# Nanobody swaps against a DUF3037 protein

The target is a DUF3037 domain-containing protein from Actinomycetes, and the sequence used may be one domain of it.

Target sequence: MTRDVYEYAVIRVVPKVERGELINAGVLLYCQPRDYLCARVGLDPVRLRALDPHADVDAVCRALEAYELACGERSGPLAGEPLGGRFRWLTAPRSTIVQTGPVHAGLTTDPDTELARLFDKLVRV

The binder is a 113-residue nanobody (VHH), numbered sequentially along its chain rather than by an antibody scheme.

Starting design: QVQLVESGGGLVQPGRSLRLSCAASGYTISISASAWYRQAPGKQRELVASIFFDVLINYADSVKGRFTISRDNGKNTVYLQMNSLKPEDTAVYYCNVNFGKYWGQGTQVTVSS

The site on the target includes a helical stretch carrying A59, R62, A63, E65, A66, L69 and A70, loop residues from E73 to E81, helical W89 and L90, and R94 and T96 in a further loop. Every structure and every change in binding here comes from a model evaluating predicted interfaces, and none is measured.

Each mutant is made from and compared with the baseline, the best design so far. Swapped residues always belong to the binder.

## Y102->W

Y102, in CDR3, only grazes the target's R62 and E65. With tryptophan there, the mutant comes out behind in the prediction. The model cannot place it reliably on the target. A larger ring may be awkward at this edge, but such light contacts explain little.

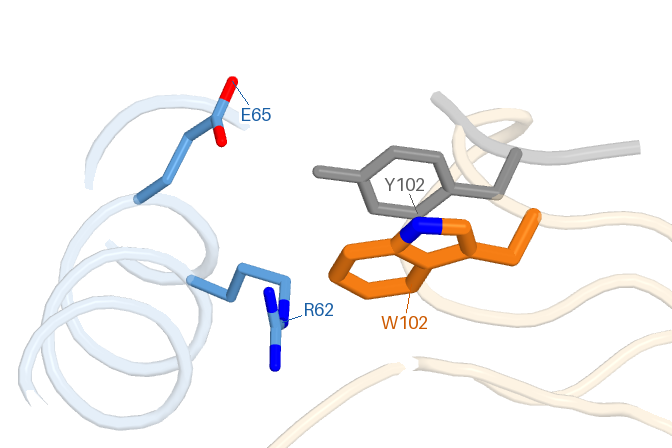
Y102->W near target R62 and E65, with the old side chain gray, the new one orange and target residues blue. Throughout, dashed lines are the polar contacts of just the one model drawn; the text goes by what most predictions agree on, which may be fewer bonds.

## F53->G + L56->F

In CDR2, F53 rests against the target's W89 and R94, and L56 against E81 and W89. Computed binding goes down, and the docking becomes uncertain. One swap removes a side chain beside W89 while the other adds bulk, and either could be responsible.

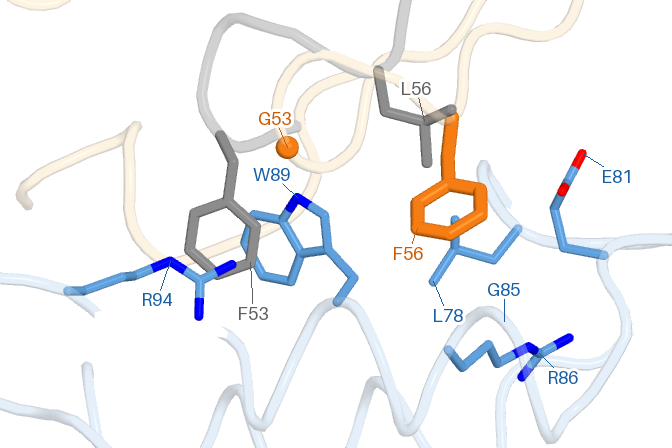
F53->G and L56->F with target residues including E81, W89 and R94.

## F99->M

F99 in CDR3 sits among the target's L69, A70, E73, P77 and L78, bridging helix and loop. Predicted affinity falls with methionine, and no dependable binding geometry emerges. Methionine is also hydrophobic, but its flexible chain probably fills this space less well than a flat ring.

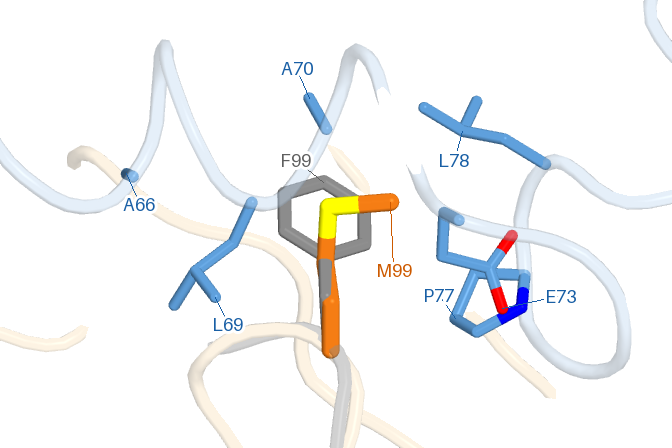
F99->M, laid onto the earlier pose, with target L69, A70, E73, P77 and L78.

## Y27->R + Y102->P

Y27 in CDR1 lies against the target's R62, while Y102 brushes R62 and E65. The modelled interaction gets weaker, leaving the nanobody's placement in doubt. Arginine may be repelled by R62, and proline may distort the base of CDR3; the pair does not separate these possibilities.

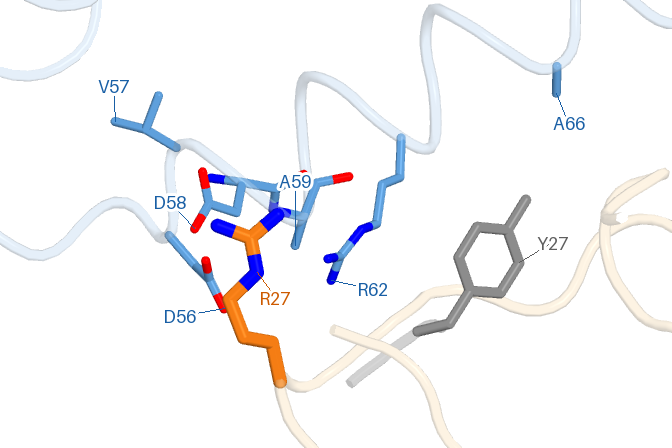
Y27->R, laid onto the earlier pose, with target residues including D58, A59 and R62.

## Y102->G

This swap removes the side chain that skims the target's R62 and E65. The mutant ranks lower in the prediction and has no trustworthy docked structure. Since little contact is at stake, extra backbone flexibility from glycine is one possible cause.

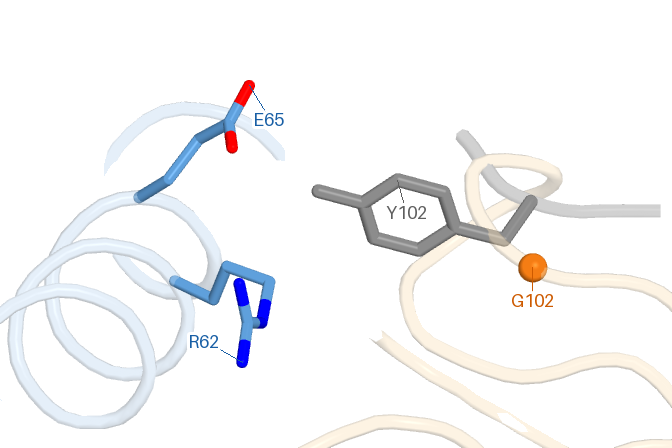
Y102->G beside target R62 and E65.

## K101->H

K101 in CDR3 lies along the target's E65 and forms a salt bridge with it. Histidine lowers computed binding, and the model does not settle on a complex. Shorter and mostly uncharged at neutral pH, histidine is unlikely to preserve the pairing with glutamate.

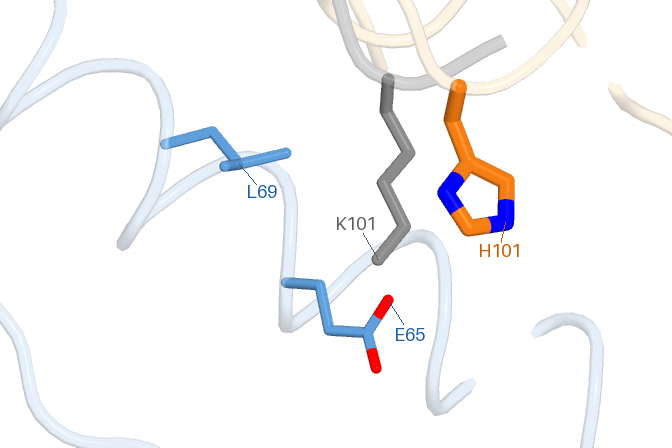
K101->H with target E65 and L69.

## F53->D

The ring of F53 contacts the target's W89 and R94. With aspartate, predicted affinity falls and the binding mode is unresolved. A negative charge could in principle pair with R94, but losing nonpolar surface beside W89 seems to matter more.

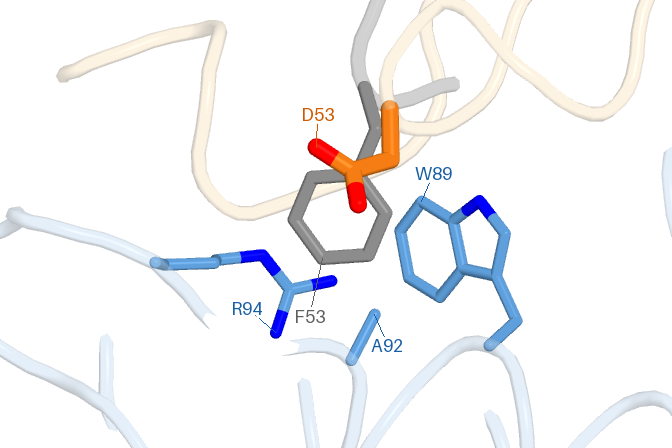
F53->D with target W89, A92 and R94.

## F53->L + F99->M

Two rings are replaced: F53, next to the target's W89 and R94, and F99, between its helix and the P77 loop. This pair comes out behind in the prediction, without a reliable placement. F99->M does the same alone, so little can be concluded about leucine at 53.

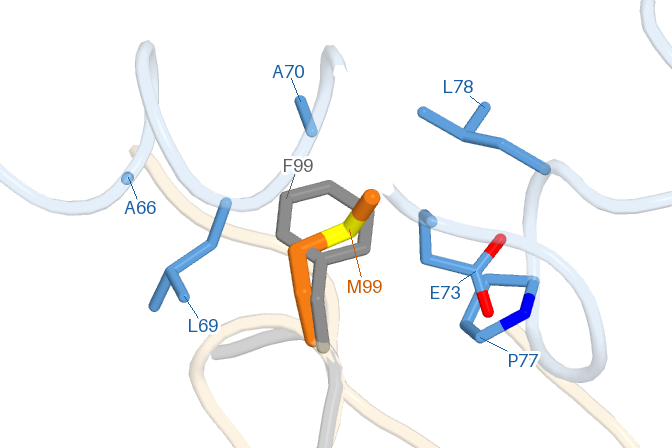
F99->M from the double mutant, laid onto the earlier pose, with target L69, A70, P77 and L78.

## F99->D

Aspartate replaces the ring nestled among the target's L69, A70, E73, P77 and L78. The modelled interaction weakens, and the pose is uncertain. These neighbours are nonpolar except for the acidic E73, so a short, negative side chain is probably a poor match for all of them.

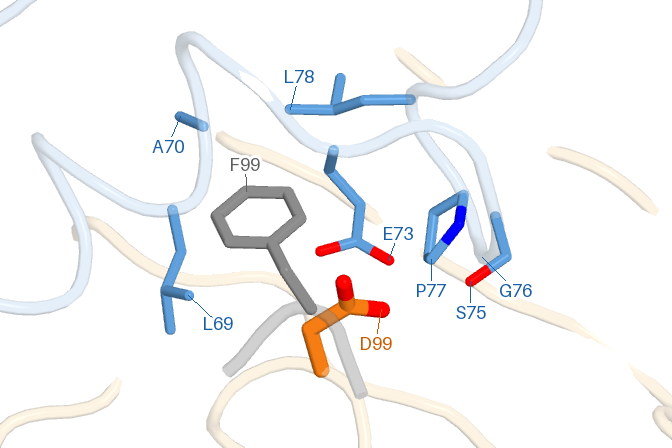
F99->D with target residues including L69, E73, P77 and L78.

## A35->S + S50->N

A35 in CDR1 just reaches the target's P77, and S50 in CDR2 sits against it. Computed binding goes down, with no well-defined complex. Proline offers no hydrogen-bond donor, so added polarity or crowding here may be costly, though neither swap is tested alone.

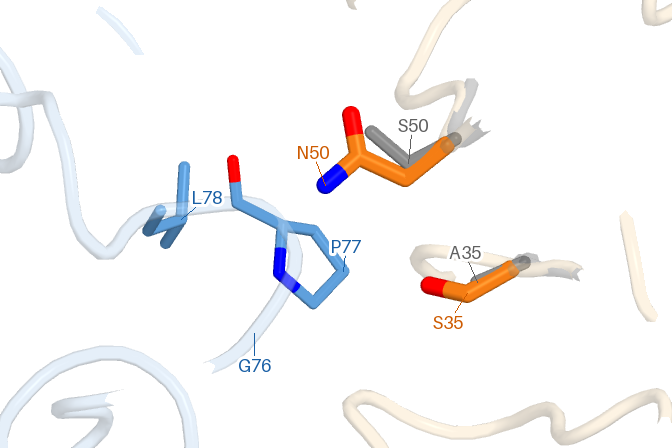
A35->S and S50->N, laid onto the earlier pose, with target G76, P77 and L78.

## N58->K

N58 in CDR2 makes only glancing contact with the target's P77. With lysine, predicted affinity rises sharply, and this mutant becomes the baseline.

K58 hydrogen-bonds to the backbone of the target's P77 and A79, lies against E81 and forms a salt bridge with it. Length and charge together are the likely reason: lysine can carry its ammonium group to backbone carbonyls and a carboxylate that asparagine does not engage.

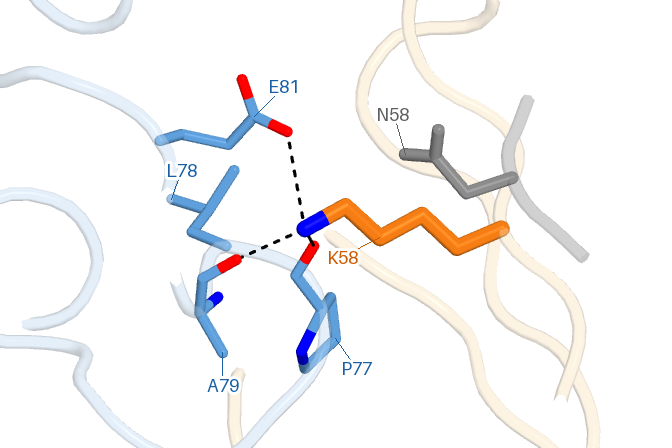
N58->K with target P77, L78, A79 and E81.

## A33->S + F53->I + F99->V

In the new baseline, A33 in CDR1 touches the target's P77, F53 touches R94, and F99 keeps its place between helix and loop. The triple mutant comes out far behind in the prediction and cannot be docked with confidence. Shrinking F99 is a plausible cause, given the earlier swaps there, but the other two may contribute.

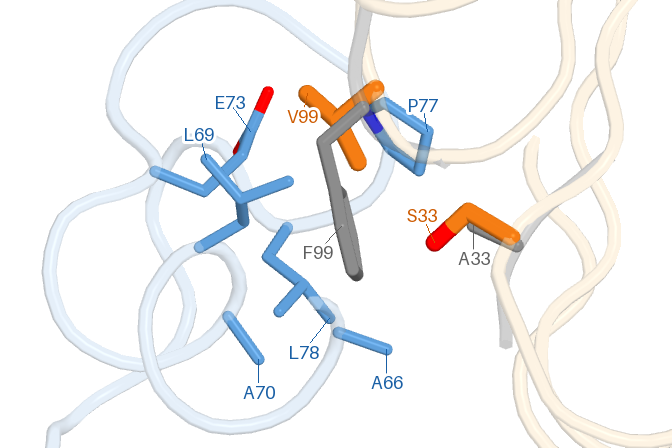
F99->V and A33->S, laid onto the earlier pose, with target L69, A70, P77 and L78.

## F52->R

F52 in CDR2 lies against the target's L78, W89 and L90. Arginine makes the modelled interaction much weaker, and no convincing pose remains. This patch is hydrophobic, so a charged group would probably lose its water without finding a partner.

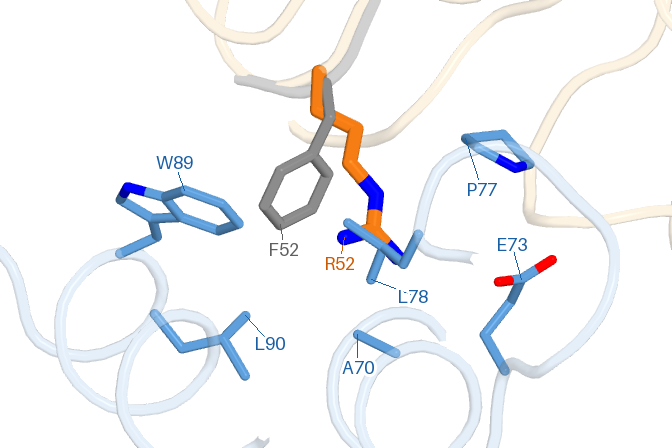
F52->R, laid onto the earlier pose, with target residues including L78, W89 and L90.

## A35->V + L56->T

A35 is at the fringe of the target's P77, while L56 leans on E81 and W89. Computed binding goes down.

V35 now sits against P77, and the binder's L47, F99 and Y102 pick up contacts with the target's P77, A66 and R62, respectively. However, T56 hardly reaches W89, the binder's V55 loses W89, A33 loses P77, and K58 loses its hydrogen bond to A79. Loosening CDR2 apparently outweighs the gains, although the blame cannot be assigned to one swap.

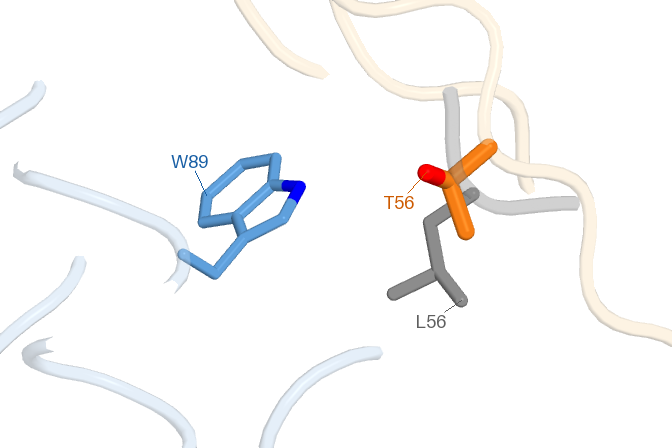
L56->T beside target W89, with the old binder laid onto the new pose.

## F53->A

The baseline's F53 rests on the target's R94. Cutting it back to alanine causes a large fall in predicted affinity. A53 keeps no consistent contact with the target, suggesting that this position needs enough nonpolar length to reach the surface.

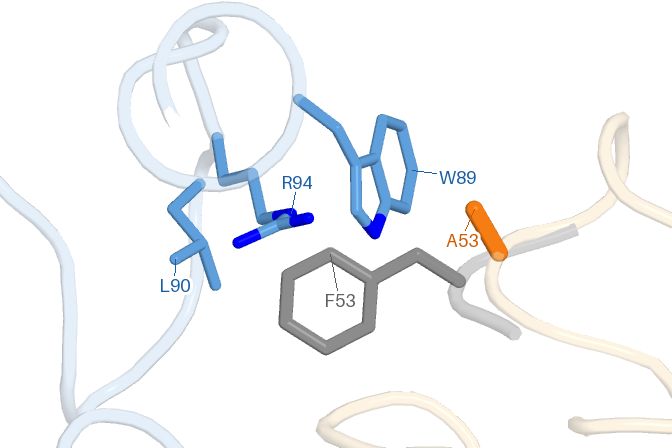
F53->A with target W89, L90 and R94.

## S50->Q + F52->I + K58->L

S50 contacts the target's P77, F52 covers L78, W89 and L90, and K58 ties together P77, A79 and E81. Computed binding drops steeply.

The nanobody adopts a different pose, in which I52 meets the target's A66 and neither Q50 nor L58 holds a lasting contact. Leucine cannot supply lysine's hydrogen bonds or salt bridge, which probably matters, but all three swaps could be involved.

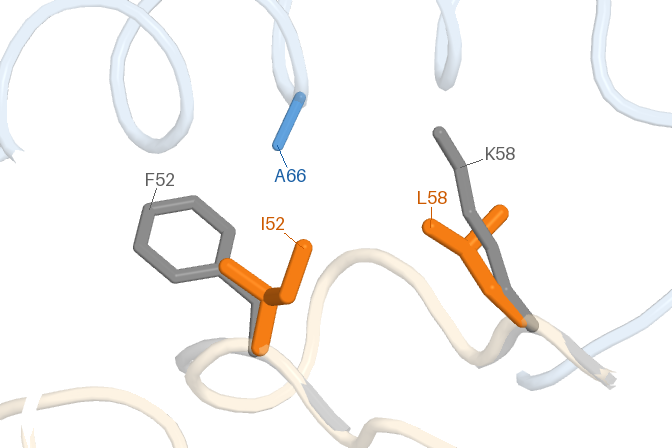
K58->L and F52->I with target A66, the old binder laid onto the new pose.

## Y27->F + F53->L

Y27 lies against the target's R62, and F53 against R94. The modelled interaction gets stronger, and both swaps join K58 in the baseline.

F27 keeps the R62 contact without a hydroxyl, L53 reaches W89 as well as R94, and the binder's Y102 now rests on R62. Leucine may fit beside W89 better than a rigid ring, though neither swap is isolated. Its earlier appearance with F99->M shows how a workable swap can be hidden by its partner.

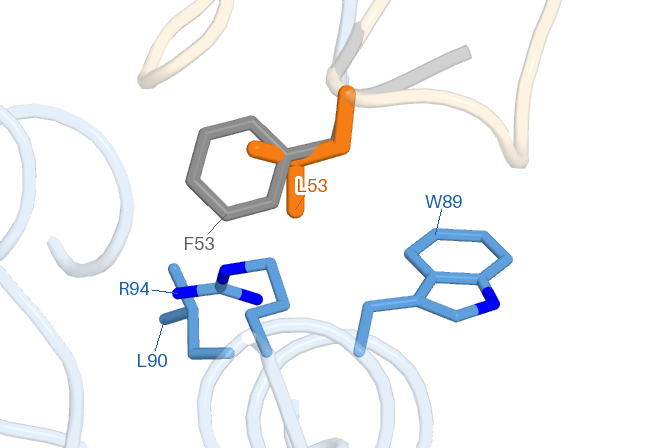
F53->L with target W89, L90 and R94.

## L56->Y

L56 sits against the target's E81 and W89. With tyrosine, the mutant comes out behind in the prediction.

Y56 keeps both neighbours, adds L78 and hydrogen-bonds to E81. Meanwhile, the binder's K58 loses its contact and salt bridge with E81. Tyrosine seems to compete for the same glutamate, trading a charged pair for a less valuable hydrogen bond.

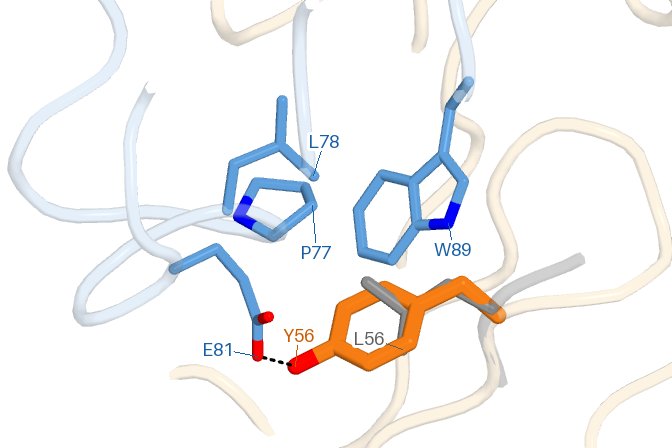
L56->Y with target P77, L78, E81 and W89.

## G26->Q + F52->Y + Y102->S

G26 in CDR1 hydrogen-bonds through its backbone to the target's R62, F52 contacts L78, W89 and L90, and Y102 rests on R62. Predicted affinity rises, and all three swaps are kept.

Q26 retains the backbone bond. Y52 stays on L78 and W89 but loses L90, S102 has no persistent target contact, and the binder's K101 gains L69. The contacts do not clearly explain the gain or credit any one swap. They do suggest that a ring at 102 is dispensable in this combination.

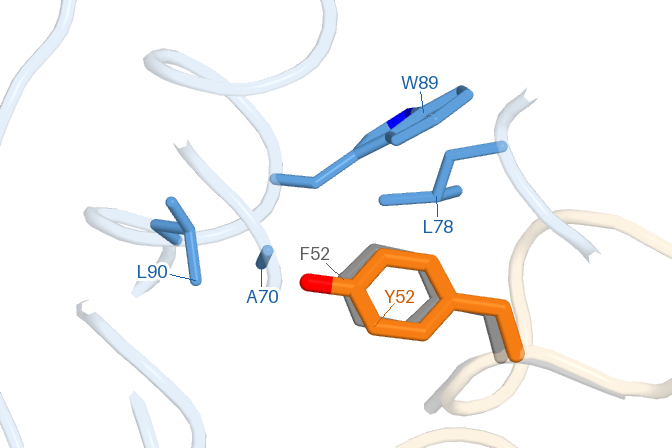
F52->Y with target A70, L78, W89 and L90.

## What the predictions favor

The best design carries G26->Q + Y27->F + F52->Y + F53->L + N58->K + Y102->S. It comes out far ahead of the start in the prediction, with a confidently modelled interface.

Final design: QVQLVESGGGLVQPGRSLRLSCAASQFTISISASAWYRQAPGKQRELVASIYLDVLIKYADSVKGRFTISRDNGKNTVYLQMNSLKPEDTAVYYCNVNFGKSWGQGTQVTVSS

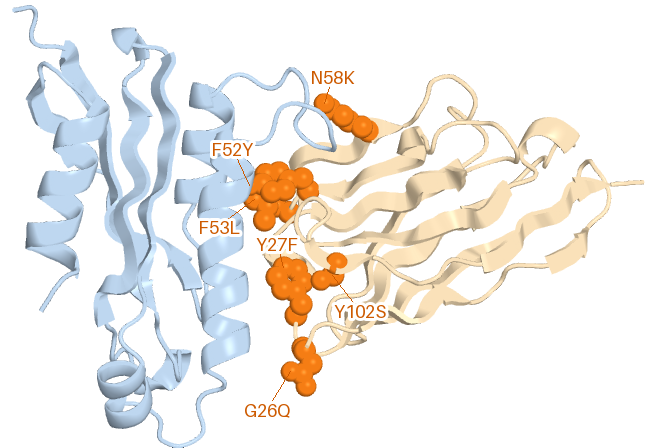
The final complex, with the target pale blue, the binder pale orange and side chains that differ from the start as orange spheres.

The predictions favor a hydrophobic centre flanked by lysines. At binder position 99, phenylalanine spans the target's L69, A70, P77 and L78, and neither methionine nor aspartate replaces it. Position 52 suits an aromatic ring against L78 and W89. Leucine at 53, valine at 55 and leucine at 56 complete the nonpolar cover of W89.

Lysine at 58 gives the clearest computed gain, engaging the target's E81 and the backbone of P77 and A79. Lysine at 101 pairs with E65. At the target's R62, the favored designs keep a ring at binder position 27 and a backbone hydrogen bond from 26. They also keep the small A33, A35 and S50 around the target's P77, though these are only varied in combination.

The modelled results argue against charge at 52, 53 or 99, a very short side chain at 53, histidine at 101, and tryptophan or glycine at 102. They also disfavor a side chain at 56 that takes E81 away from K58, even when it adds contacts of its own.